Designing a minibinder against a cyanobacterial HicB-like antitoxin

Our target is a protein from Cyanobacteriota that contains a HicB-like antitoxin domain, and the sequence here may cover just one domain of it. The site spans a set of beta strands, their adjoining loops and a helix.

Target sequence: MQNIKTKRESLDYYLNLPYPITLYPEPEGGYVAEIKDLSGCLTQGETIEEIMENIADAKRLWIETAYELGDEIPLPSTVSK

Our starting design is a minibinder of 68 residues: QKNKKSAREIVAEYQEFIQSIKDALIEKILEESDLSDEEIEEKLLLAKRFVLRQQIIRSEDVREILEQ

Co-folded model of the target and the binder:
């Protein structure tokens, strides 16, 4: 595949990449979550349902913003073995 | 220890700070009623860039706490 002469990868390409999510259960209840490959993509929530929604929203916002700005979007560590 | 902020509290404060910056920038843009659509879009893009940079900078402190 020739990357130099093809169109840039689409926004949907990045949104569908398998970025690992790290969850941190907290002793007093609730969770922190982050996507380590996307610097600054972290959130917190009370329940599993809430934290999974929050991290998905944070991921989408991070990737959409970087894409719109023309910034480099890091690939997930699972892809760049 | 009860006097120390939890990781959740630190992340919540980080998110509140980022949201406050976003809200302040959007409010300024909306207060300028004479802007063309193009000018509004440009200002929104600059605001998004500033917010993302603040997220990255501030998250470094939070990450150090999460990694201990």

The binder's first helix lies against the target's strands, around Val32 and Leu42 to Gln44. Its second helix runs from the target's helix, at Trp62 to Leu69, past the loop at Ser39 and Gly40, and on to Glu34.

All the structures and effects on binding we discuss are computed predictions, with no laboratory measurement behind them. At each step, a script makes one or more substitutions in the best design so far, which we call the reference.

1. We begin with S6T/K22R, and the calculation favors the pair, making it the new reference. In a binder loop, Ser6 grazes the target's Glu26, and Thr6 grazes Glu28 as well. Position 22, in the first helix, only brushes the target's Leu61 as either lysine or arginine. Such faint contacts neither explain the gain nor tell us which substitution supplies it.

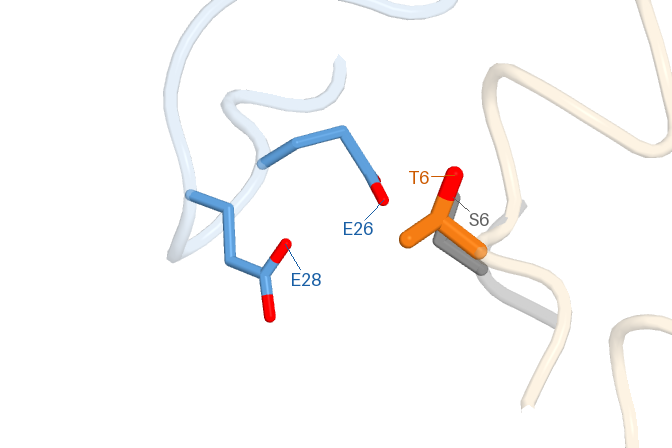
Here is S6T beside the target's Glu26 and Glu28, with the old side chain in gray, the new one in orange and target residues in blue. Dashes in these pictures mark polar contacts in a single prediction; the text follows the consensus of the predictions, so the two can differ.

2. L52V is strongly disfavored by the calculation, so leucine stays. From the binder's second helix, Leu52 rests against the target's Trp62, Thr65 and Ala66, whereas valine reaches only Thr65. The binder's Arg8, Val11 and Gln15 also lose contacts with the strands. The shorter side chain probably leaves this largely nonpolar patch poorly covered, and it may shift how the whole binder sits.

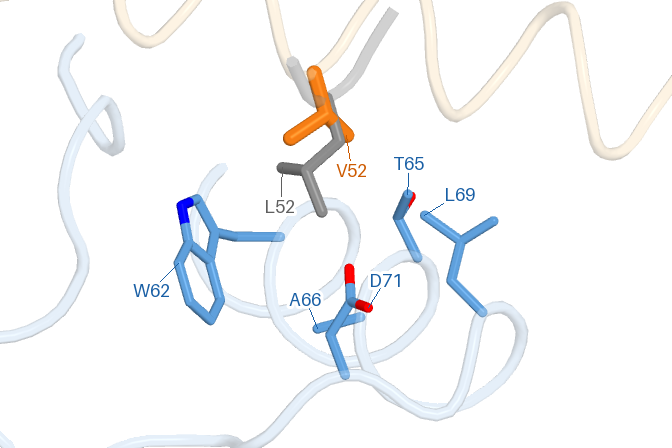
L52V is shown with the target's Trp62, Thr65, Ala66 and Leu69.

3. Next comes R8H, which the calculation disfavors. Arg8, in the first helix, lies against the target's Glu26, Gly30, Tyr31 and Gln44. It also hydrogen bonds to Gln44 and the backbones of Gly29 and Gly45, and forms a salt bridge with Glu46. Histidine retains only the packing with Glu26 and Gln44. This acidic region seems to suit arginine's length, charge and hydrogen bond donors, and we keep it.

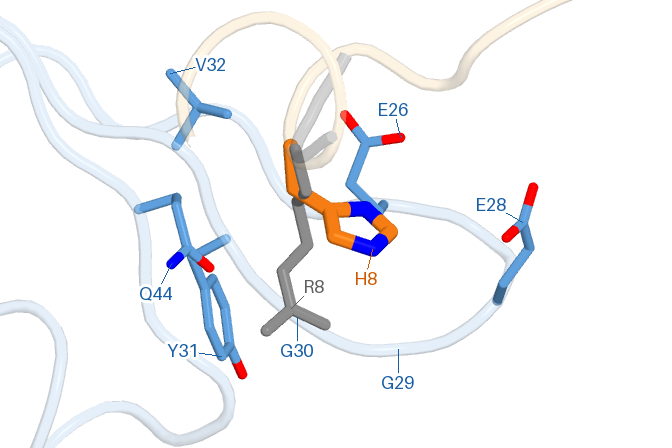
R8H appears among target residues including Glu26, Gly29, Tyr31 and Gln44.

4. L52I is disfavored by the calculation and is dropped. Like valine, isoleucine holds on to the target's Thr65 but gives up Trp62 and Ala66. Elsewhere, the binder's Lys48 picks up the target's Leu69, while the binder's Gln55 loses a hydrogen bond to the target's Gly40 backbone. Leucine and isoleucine are the same size, so shape is the likely issue: branching next to the backbone puts less bulk out toward the target.

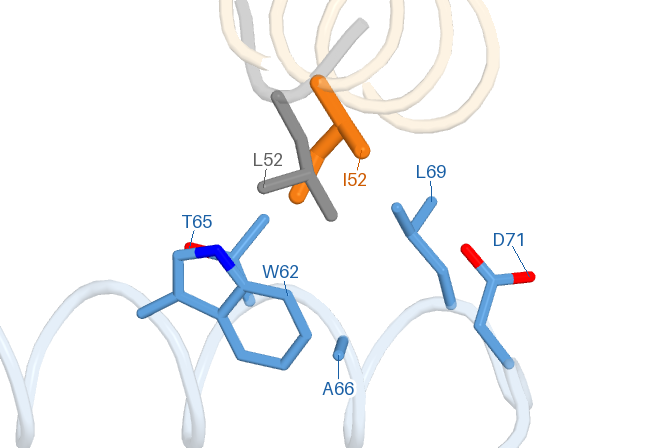
L52I faces the target's Trp62, Thr65, Ala66 and Leu69.

5. With R22Y/L45F the calculation sees little difference, and the reference stands. Tyr22 has no lasting target contact, where Arg22 brushes Leu61. In the second helix, Leu45 meets the target's Glu68 and Leu69, but Phe45 meets only Leu69. A salt bridge from the binder's Arg49 to the target's Asp71 also disappears, so this end of the interface appears to tolerate some rearrangement.

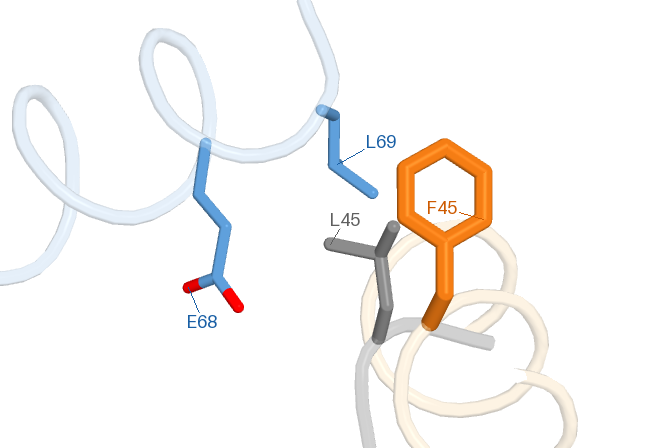
L45F is drawn beside the target's Glu68 and Leu69.

6. The calculation disfavors K48L, and lysine remains. Lys48, in the second helix, forms a salt bridge with the target's Glu68, and leucine trades that for packing against Thr65 and Leu69. We can infer that the added nonpolar contact does not repay the loss of the charge pair.

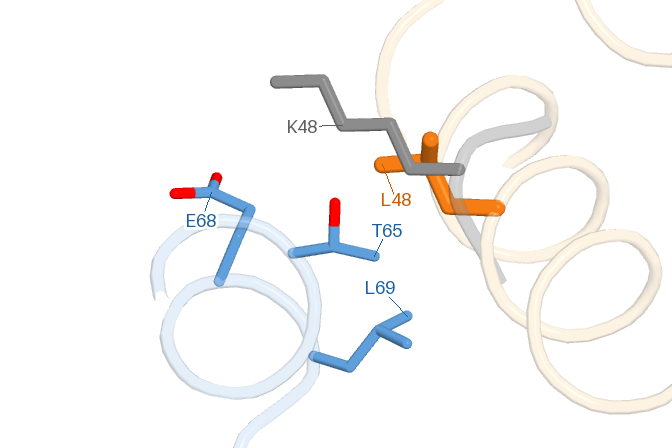
K48L is shown with the target's Thr65, Glu68 and Leu69.

7. I56Q/V62I is favored by the calculation, and both substitutions enter the reference. These second-helix positions keep their target partners, Ser39 for position 56 and Leu42 for position 62. Meanwhile, the binder's Leu52 loses the target's Thr65, and its Gln55 loses the hydrogen bond to the target's Gly40 backbone. Isoleucine might cover Leu42 more fully, but this step cannot assign the credit.

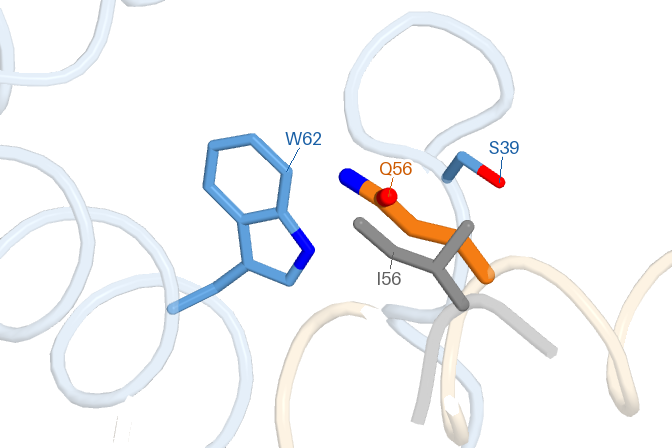
I56Q appears with the target's Ser39 and Trp62.

8. Now we try Q56L, which the calculation disfavors, so glutamine stays. Both side chains sit against the target's Ser39, and the contacts offer no clear reason for the difference.

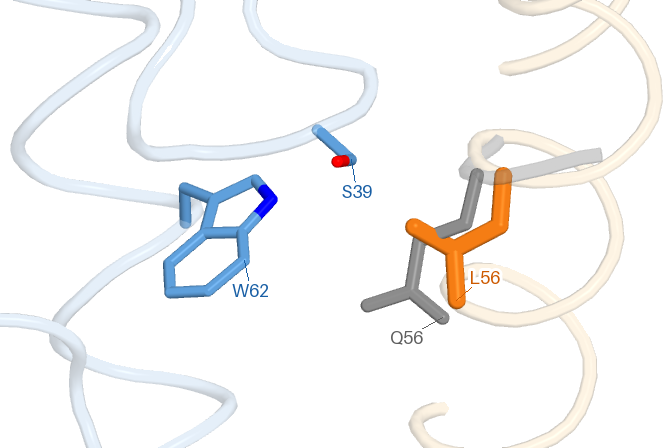
Q56L is drawn near the target's Ser39 and Trp62.

9. A7V is about neutral in the calculation and is not adopted. Ala7, in the first helix, hydrogen bonds through its backbone to the target's Glu26, while valine merely skims Glu26 and Val32. A salt bridge between the binder's Glu67 and the target's Lys36 also goes, at no evident cost.

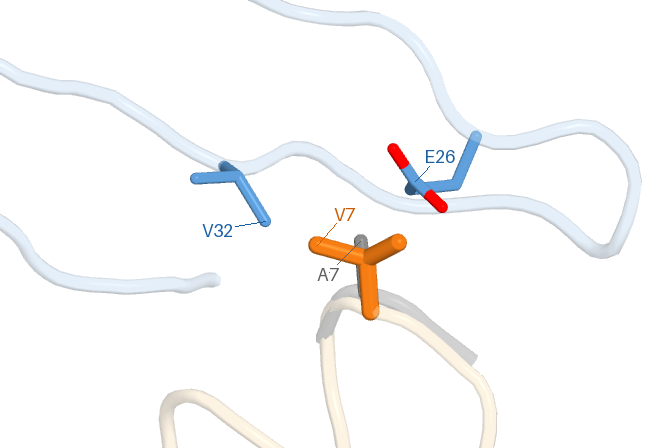
A7V is shown beside the target's Glu26 and Val32.

10. The calculation favors L52F, which gives us a new reference. Going into this step, Leu52 is seated only on the target's Trp62. Phenylalanine spreads across Trp62, Thr65, Ala66 and Leu69. Together with the valine and isoleucine results, this suggests that the target's helix rewards a nonpolar side chain with both reach and breadth.

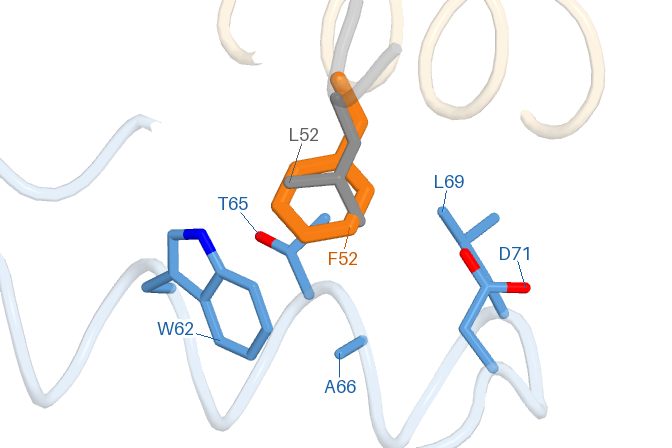
L52F faces the target's Trp62, Thr65, Ala66 and Leu69.

11. Y14W is favored by the calculation and is carried forward. Tyr14, in the first helix, hydrogen bonds to the backbone of the target's Gly40 and leans on Leu42. Tryptophan gives up that bond and lies over both residues, while the binder's Gln15 loses its packing with the target's Thr43. Glycine leaves the backbone accessible, and covering it with a broad ring plausibly outweighs the lost bond.

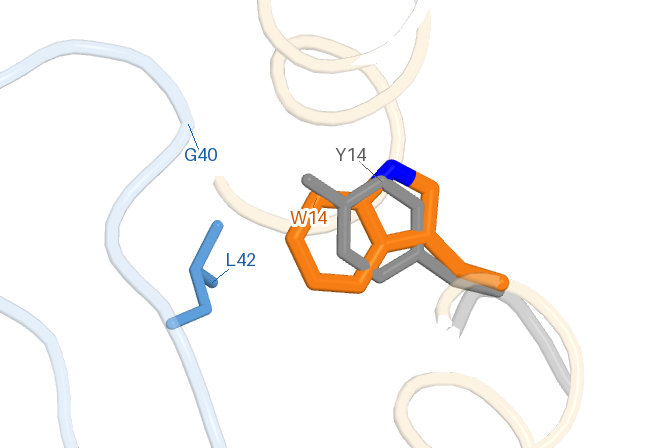
Y14W appears with the target's Gly40 and Leu42.

12. For A7H/A12R the calculation has no real preference, and we keep both alanines. His7 preserves the backbone hydrogen bond to the target's Glu26 and adds packing there, and the binder's Arg8 gains a backbone hydrogen bond to the same glutamate. Position 12, also in the first helix, hardly reaches the target's Gln44 before or after. Extra contacts, then, need not improve predicted binding.

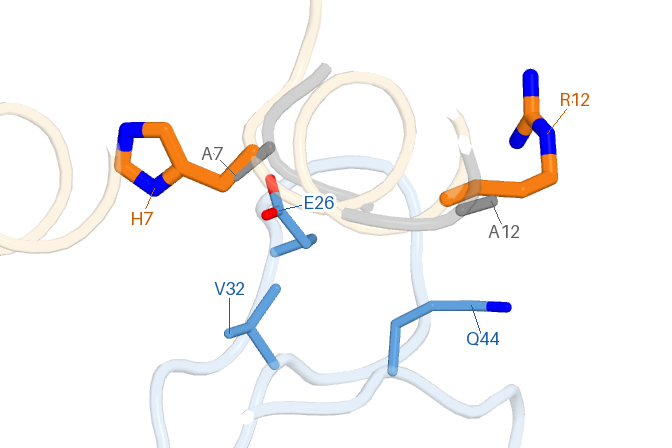
A7H/A12R is shown with the target's Glu26, Val32 and Gln44.

13. Q56I restores the starting residue and comes out about even, leaving the reference as it is. Contact with the target's Ser39 persists, though the binder's Gln55 no longer rests on the target's Gly40. This hints that V62I supplies the gain in step 7, but the surrounding design has since changed, so we cannot be sure.

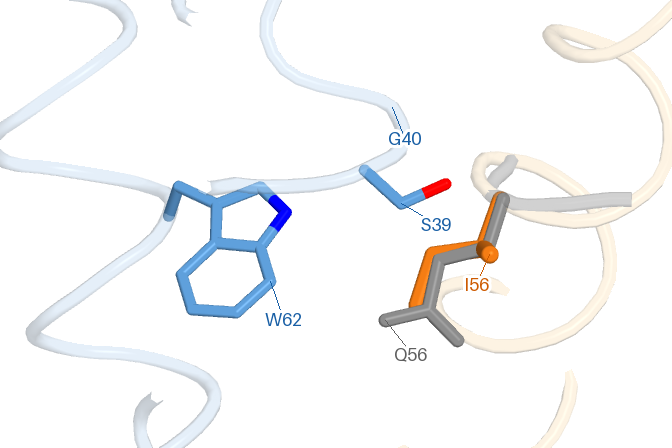
Q56I is drawn with the target's Ser39, Gly40 and Trp62.

14. R63H is neither favored nor disfavored, and arginine stays. Arg63, late in the second helix, forms a salt bridge with the target's Glu34. Histidine instead hydrogen bonds and packs with that glutamate, and the binder's Glu67 gains a hydrogen bond to the target's Tyr24. One set of polar contacts may be standing in for another.

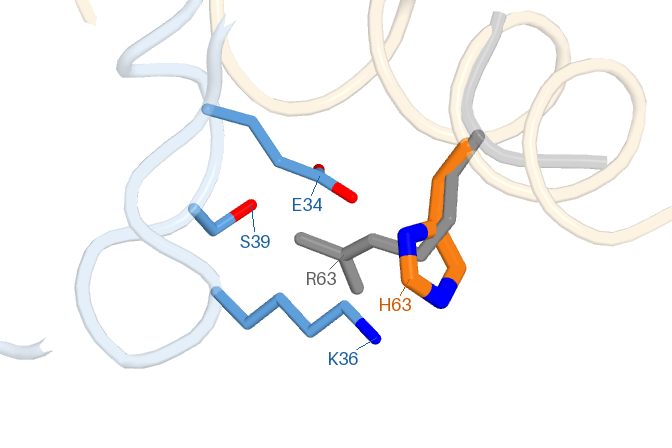
R63H appears beside the target's Glu34, Lys36 and Ser39.

15. A12R/F52L is disfavored by the calculation and is set aside. Arg12, like alanine, only grazes the target's Gln44. Leu52 keeps the target's Trp62, Thr65 and Ala66 but loses Leu69, and the binder's Lys48 comes away from Thr65. Losing the ring is the likelier cause, although this pair alone cannot establish that.

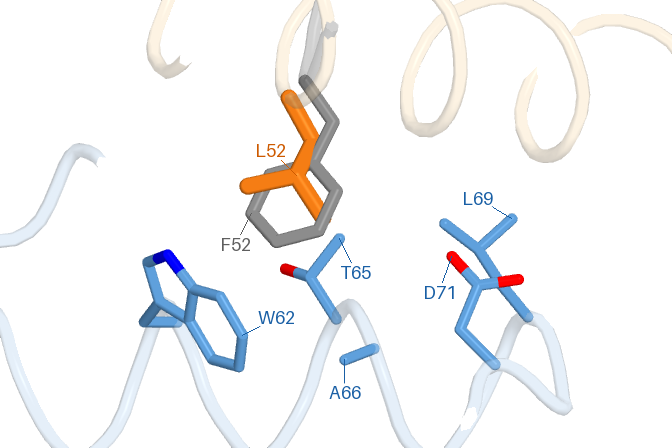
F52L is shown with the target's Trp62, Thr65, Ala66 and Leu69.

16. The calculation puts A12R/R63H roughly level with the reference, which we retain. Position 12 again just brushes the target's Gln44. This time His63 scarcely meets the target's Glu34, so the salt bridge seems dispensable even with little to replace it.

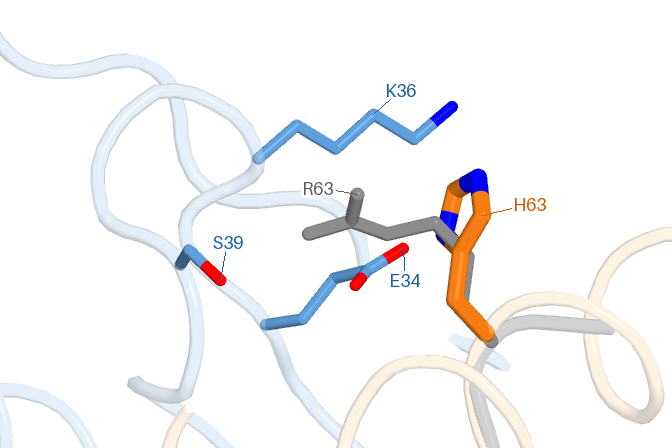
R63H is drawn near the target's Glu34, Lys36 and Ser39.

17. F52L on its own is disfavored by the calculation, so phenylalanine stays. Leucine holds the target's Trp62 and Thr65 but loses Ala66 and Leu69. The binder's Lys48 again parts from Thr65, and its Ser59 loses a hydrogen bond to the target's Gly40 backbone, although its Ala12 settles against the target's Gln44. Removing the ring is therefore enough to weaken predicted binding, which supports our reading of step 15.

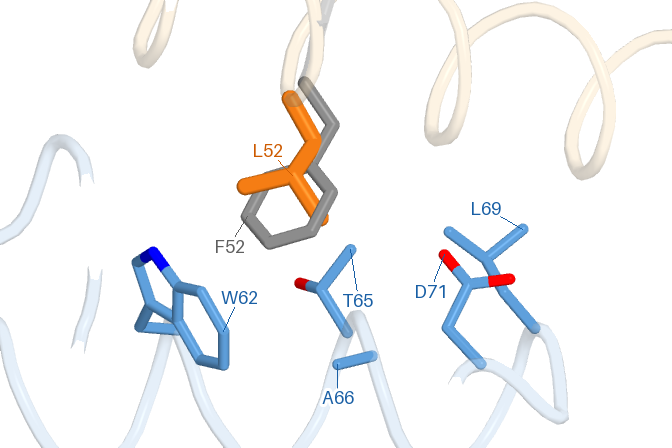
F52L faces the target's Trp62, Thr65, Ala66 and Leu69.

18. E41R makes little difference to the calculation and is not kept. Neither side chain at this second-helix position has a stable contact with the target, which probably explains why even a charge reversal is tolerated.

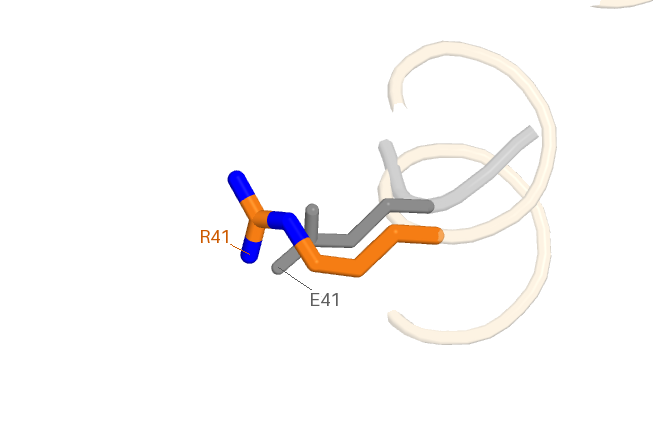
E41R appears with no target residue close enough to be drawn.

Our best design is thus the reference from step 11, carrying S6T/Y14W/K22R/L52F/I56Q/V62I. The calculation strongly favors it over the start and predicts its interface with confidence.

Final sequence: QKNKKTAREIVAEWQEFIQSIRDALIEKILEESDLSDEEIEEKLLLAKRFVFRQQQIRSEDIREILEQ

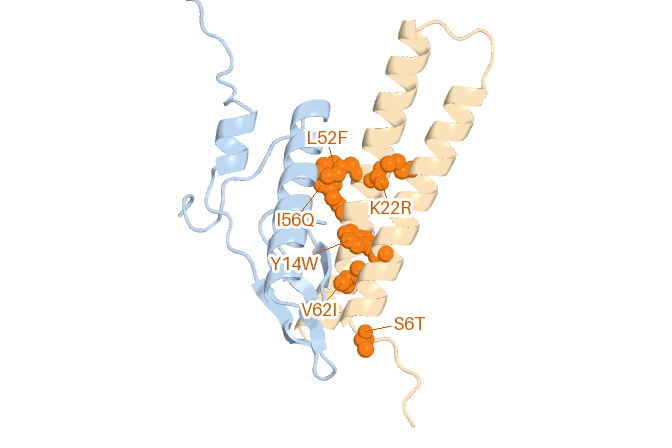
The whole final complex shows the target in pale blue and the binder in pale orange, with side chains that differ from the start as orange spheres.

So what does this target want from a binder? Along its helix, the predictions favor a broad nonpolar side chain at binder position 52, where phenylalanine covers the target's Trp62, Thr65, Ala66 and Leu69. Beside it, they prefer lysine to leucine at position 48, opposite the target's Glu68. On the strands, they favor arginine at binder position 8, hydrogen bonding to the target's Gln44 and nearby backbone. Over the target's Gly40 and Leu42, they favor tryptophan at position 14. The binder's Ile62 may also help at Leu42, though it is never tested alone.

The predictions are more permissive at binder positions 7, 12, 22, 41, 45 and 63, at least for the residues we try, and position 56 accepts glutamine or isoleucine. They argue against leucine at 48 or 56, histidine at 8, and a beta-branched side chain at 52, valine most of all.